User: The target is a nucleotidyltransferase domain-containing protein from Thermofilum sp.: MEILVEAVKTVFGEGAEVYVFGSAVEGKLTVDSDVDIAIILEEPPRASREKSRLLSRLWKVMEEKGVPWWYPFEIHLLTKEELSLLEGAKLVRVL
The starting binder is a nanobody: QVQLQESGGGLVQAGGSLRLSCAASGRGFTIYGMGWFRQAPGKEREFVAAVDLDRGRIYNADSVKGRFTISRDNAKNTVSLQMNSLKPEDTAVYYCAARAFDYDTGIAKLYWGQGTQVTVSS
Where do they meet?

Reply: The site spans the target's helical stretch from Ser48 to Glu63, a loop carrying Trp69 and Trp70, and a strand from Phe73 to Leu77. All three CDRs take part, along with framework Phe37 and Phe47. Numbering is sequential along each chain. Every structure and outcome here is predicted, not measured.

User: What do Y59K in CDR2 and R99I in CDR3 do?

Reply: The pair ranks worse than the start and is dropped. Binder Lys59 forms a salt bridge with target Glu63, replacing tyrosine's hydrogen bond, but gives up the packing on target Trp70. Ile99, like the arginine, lies against target Trp59 and Trp69. Either substitution could be responsible.

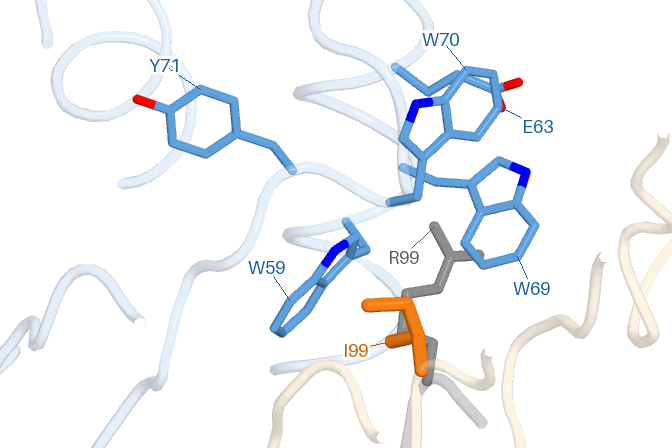
R99I near target Trp59 and Trp69, with the old side chain gray, the new one orange and target residues blue. The close-ups each come from a single predicted structure, whose polar contacts are dashed; the description keeps to bonds found in a majority of the models.

User: And Y32N in CDR1, D52F in CDR2 and K109Y in CDR3?

Reply: They are predicted to impair binding, so the start stands. Asn32 hydrogen-bonds to target Ser56 instead of Ser52, Phe52 replaces a charge near target Glu63 with broad packing, and Tyr109 still meets target Glu74. Binder Ala108 loses its backbone bond to target Ile75, which may outweigh the added packing.

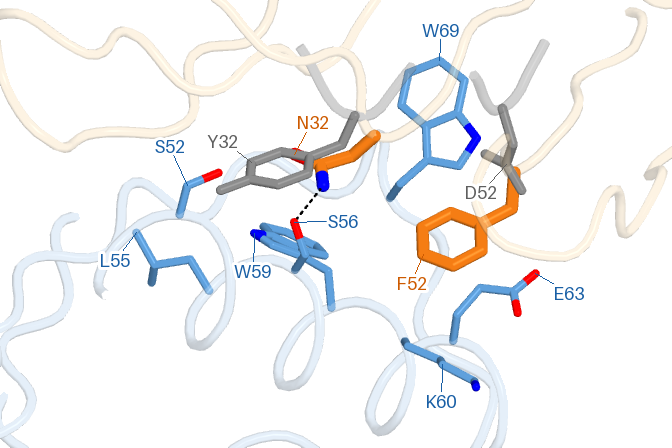
D52F and Y32N near target Ser56, Trp59 and Glu63.

User: What about G33W in CDR1?

Reply: Predicted affinity is higher, making this the best design so far. Glycine only grazes target Trp69, whereas tryptophan spreads across target Trp59, Lys60, Glu63 and Trp69. The large ring probably fills empty space.

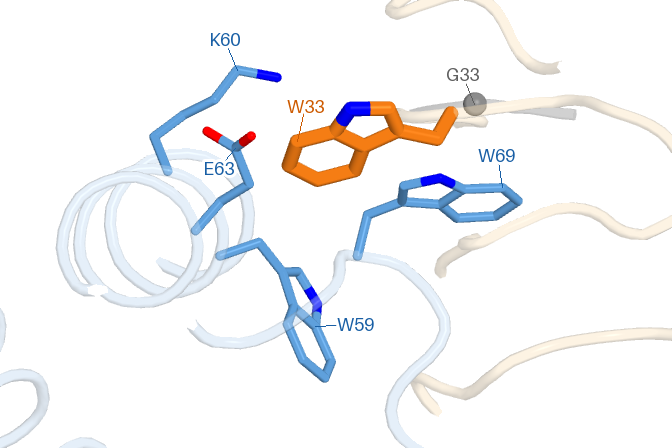
G33W beside target Trp59, Lys60, Glu63 and Trp69.

User: With Trp33 in place, what does G106S in CDR3 do?

Reply: It is predicted to be neutral and is not kept. Glycine makes little contact, and serine adds a hydrogen bond to target Lys51. Binder Thr30 loses its bond to target Ser52, perhaps cancelling the benefit.

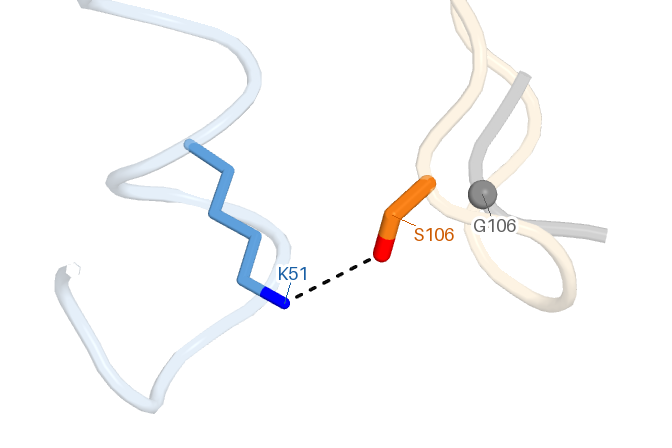
G106S beside target Lys51.

User: And L110I, also in CDR3?

Reply: The ranking hardly moves, so leucine stays. Isoleucine rests on target Pro72 instead of Trp69 and Trp70, apparently trading one hydrophobic contact for a comparable one.

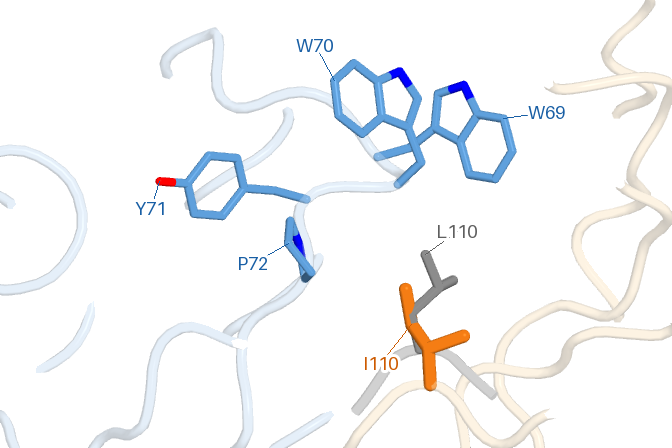
L110I near target Trp69, Trp70 and Pro72.

User: How do A97V, R99Y and Y103E in CDR3 fare?

Reply: They give a predicted loss and are discarded. Binder Arg99 hydrogen-bonds to the backbone of target Trp69, Tyr71 and Phe73, while tyrosine retains only the packing on target Trp59. That is a plausible cause, though not isolated. Val97 makes no lasting contact, and Glu103 still meets target Ser48.

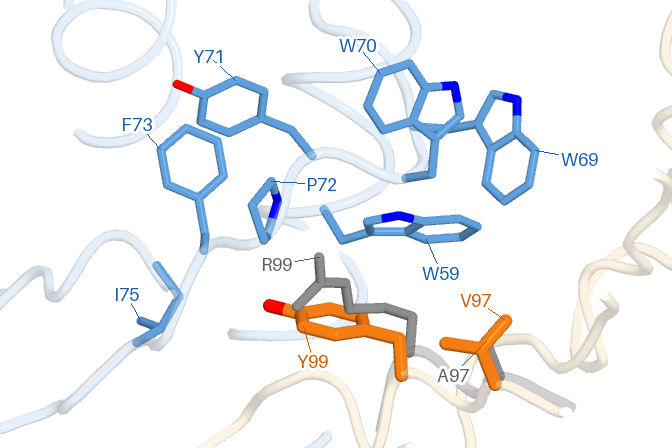
R99Y and A97V near target Trp59, Trp69, Tyr71 and Phe73.

User: What happens with Y32Q in CDR1 and L110K in CDR3?

Reply: This design ranks far worse and is set aside. Binder Tyr32 normally engages target Ser52 and Ser56, and Leu110 covers target Trp69 and Trp70. A charge on that hydrophobic patch could be costly, but the model cannot place the binder reliably, so the cause is uncertain.

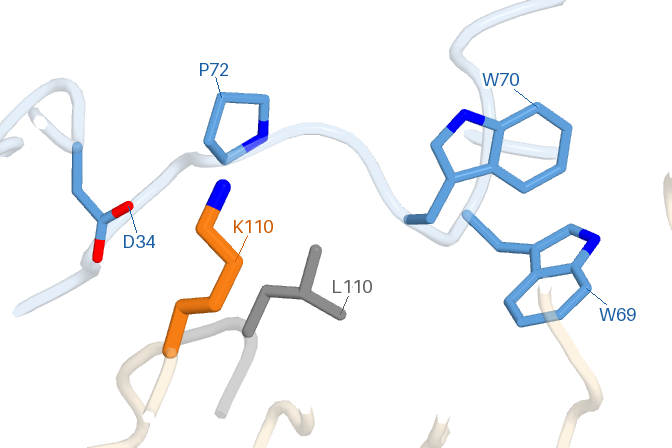
L110K near target Asp34, Trp69 and Trp70.

User: And D52S in CDR2 with A108S in CDR3?

Reply: Predicted affinity is lower, and neither carries forward. In the Trp33 design, binder Asp52 forms a salt bridge with target Lys60, which serine gives up. Ser108 preserves alanine's contacts with target Leu55 and Ile75, so position 52 is the likelier cause.

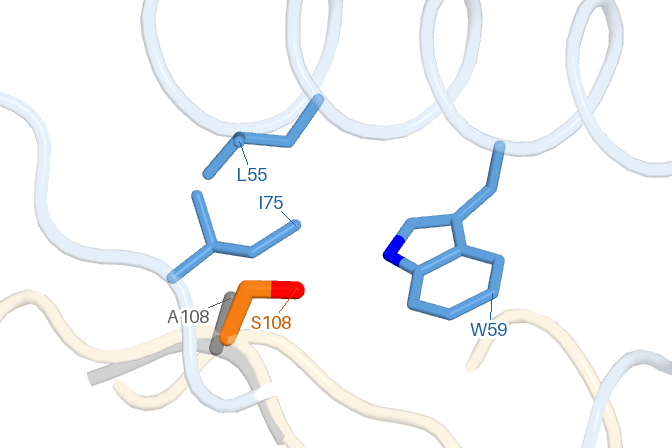
A108S near target Leu55, Trp59 and Ile75.

User: What about Y59I in CDR2 with A97G and Y103R in CDR3?

Reply: The result is a large predicted loss, so the Trp33 design holds. Binder Ile59 cannot make tyrosine's hydrogen bond to target Glu63 and falls out of steady contact. Gly97 remains marginal, and Arg103 stays on target Ser48. Losing the tyrosine may matter most, but the effects are entangled.

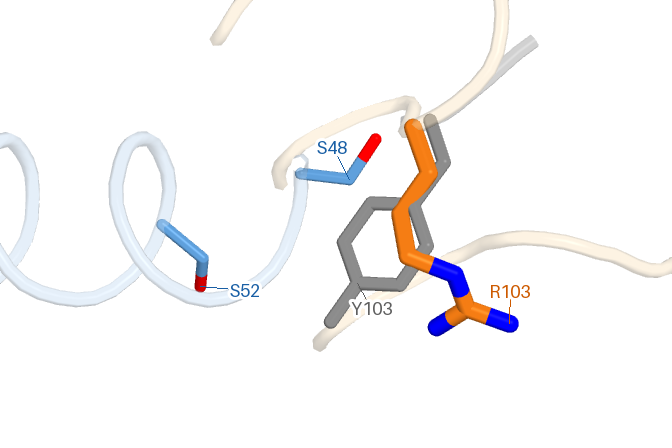
Y103R near target Ser48 and Ser52.

User: What does D52I do alone?

Reply: It is predicted to be strongly deleterious and is dropped. Isoleucine leans on target Trp69 but forfeits the salt bridge to target Lys60, and binder Trp33 slips off target Trp59 and Lys60. The aspartate may help organize this region as well as pairing charges.

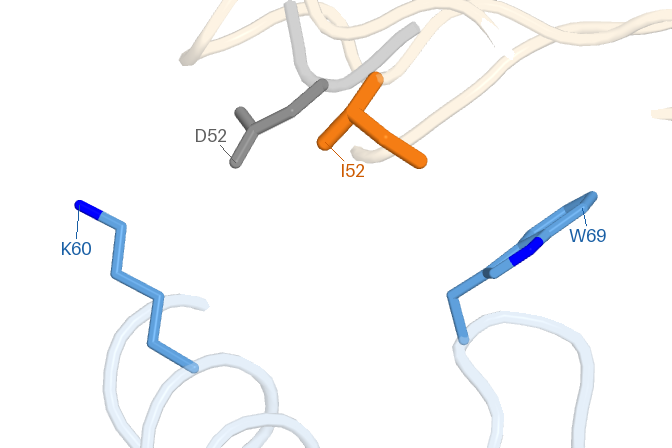
D52I near target Lys60 and Trp69.

User: And G106S together with A108S?

Reply: The combination ranks better and becomes the best design so far. Binder Ser106 hydrogen-bonds to target Lys51 and pairs its backbone with target Leu77. Ser108 keeps alanine's contacts and adds a hydrogen bond to target Trp59. Since G106S alone is neutral, the predicted gain seems to need Ser108, perhaps with both serines securing CDR3 along the target strand.

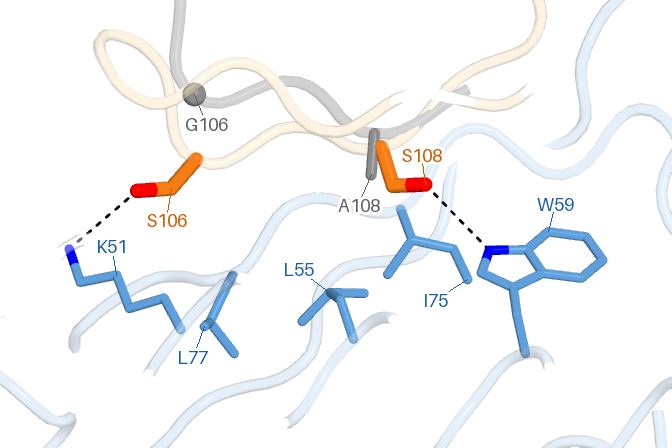
A108S and G106S near target Lys51, Trp59, Ile75 and Leu77.

User: From there, what about Y32N in CDR1 and R55Y in CDR2?

Reply: No real change is predicted, and they are not retained. Asn32 keeps only target Ser56 from tyrosine's wider footprint. Binder Tyr55 still lies against target Lys60, shedding arginine's repulsion with it but also its salt bridges to target Glu63 and Glu64. These effects may balance.

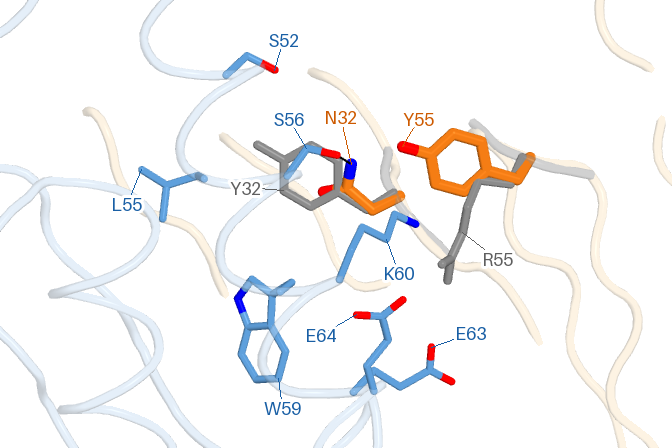
Y32N and R55Y near target Ser56, Lys60, Glu63 and Glu64.

User: And R55L alone?

Reply: It ranks about the same, so arginine remains. Leucine keeps the packing on target Lys60 without the attraction or the repulsion, suggesting that the charge here contributes little overall.

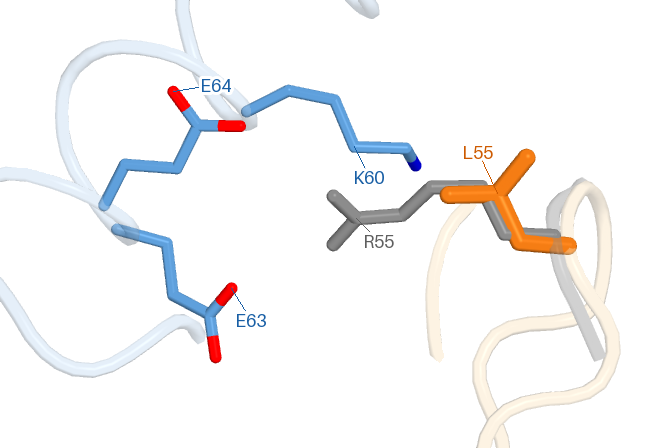
R55L near target Lys60, Glu63 and Glu64.

User: What do W33G in CDR1, R55V in CDR2 and I107T in CDR3 do?

Reply: Together they are predicted to improve binding, giving a new best design so far. Binder Thr107 keeps isoleucine's packing on target Glu74 and His76 and adds a hydrogen bond to the histidine. Val55 has no persistent contact. With Trp33 gone, binder Tyr32 shifts from target Ser52 toward Lys60 and Glu63, seemingly taking over the tryptophan's role. No single substitution can be credited.

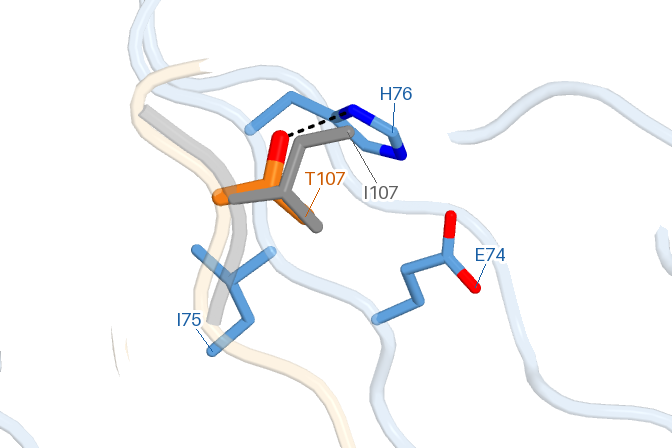
I107T beside target Glu74, Ile75 and His76.

User: On that background, what about V51L in CDR2?

Reply: Predicted affinity is essentially unchanged, and valine stays. Both side chains only brush target Trp69, so the extra carbon probably has little to act on.

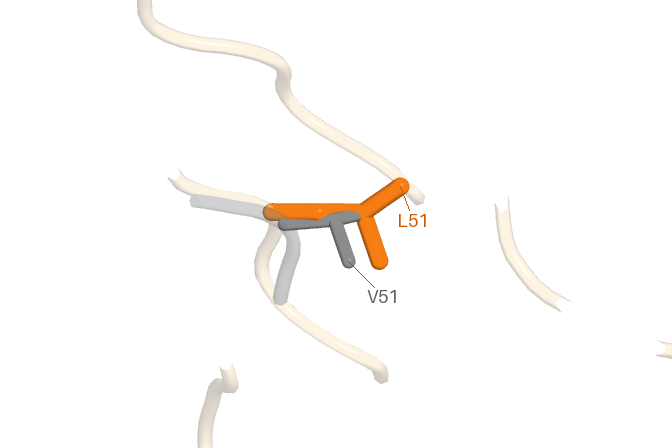
V51L, with no target residue near enough to draw.

User: And Y103S in CDR3?

Reply: It is predicted to be neutral and is not adopted. Serine largely withdraws from target Ser48, but binder Phe101 picks up that contact. The tyrosine ring looks dispensable.

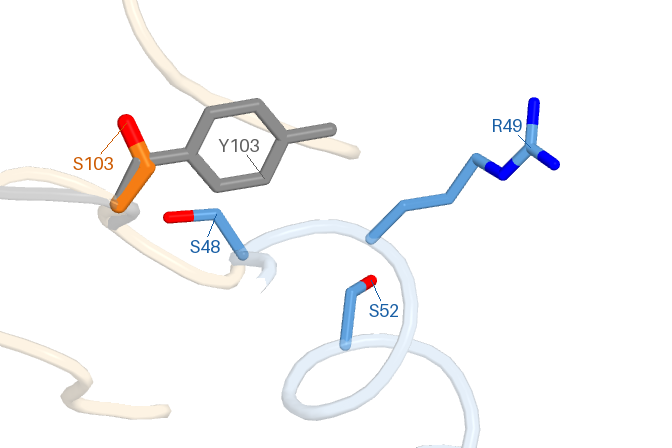
Y103S near target Ser48, Arg49 and Ser52.

User: How about G33Y in CDR1 with F101L in CDR3?

Reply: The pair ranks worse and is dropped. Tyr33 reaches target Glu63 and Trp69, but binder Tyr32 leaves target Trp59 and Lys60, as though the rings compete. Leu101 keeps target Lys51 and Ser52 but loses phenylalanine's contact with target Leu55. Either could explain the result.

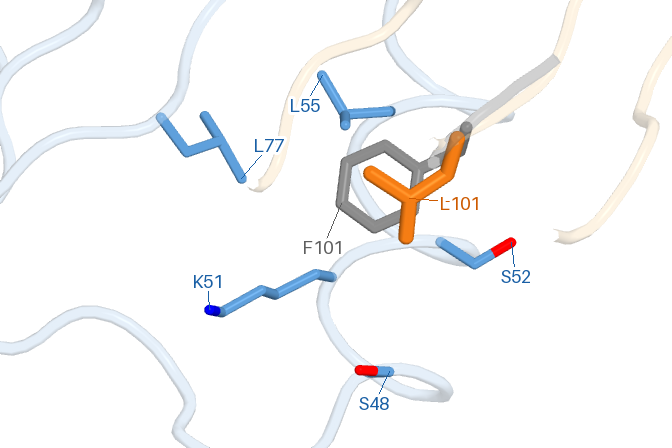
F101L near target Lys51, Ser52 and Leu55.

User: Which design is best overall?

Reply: It carries R55V, G106S, I107T and A108S, with position 33 back to glycine. It ranks far better than the start, and its predicted interface is confident.
Its sequence is: QVQLQESGGGLVQAGGSLRLSCAASGRGFTIYGMGWFRQAPGKEREFVAAVDLDVGRIYNADSVKGRFTISRDNAKNTVSLQMNSLKPEDTAVYYCAARAFDYDTSTSKLYWGQGTQVTVSS

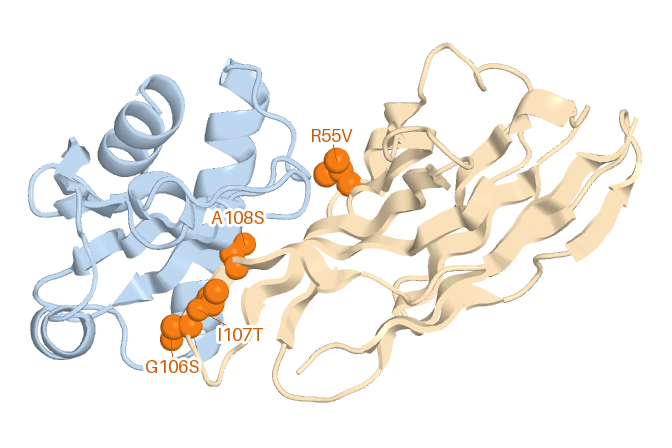
The final complex, with the target pale blue, the binder pale orange and side chains that differ from the start as orange spheres.

User: What does this target want from a binder?

Reply: The predictions favor aromatic and hydrophobic cover for target Trp69 and Trp70, supplied by binder Phe37, Phe47, Ala50, Tyr59 and Leu110. Binder Arg99 complements this by bonding to the neighboring target backbone. Along the target strand, they favor small hydroxyl side chains at binder positions 106 to 108, which keep backbone pairing while reaching target Lys51, His76 and Trp59.

On the helix, the favored arrangement has binder Phe101 against target Leu55, binder Asp54 paired with target Lys60, and one aromatic ring, from binder position 32 or 33, over target Trp59 and Lys60. Binder positions 51, 55 and 103 appear more tolerant.

Avoid replacing binder Asp52, especially with isoleucine. Every design that replaces it ranks worse, although its salt bridge is absent from the final model and may not be the whole reason. Removing binder Tyr59 or Arg99, or putting lysine at 110, also accompanies predicted losses, though only in combinations that leave the individual costs uncertain.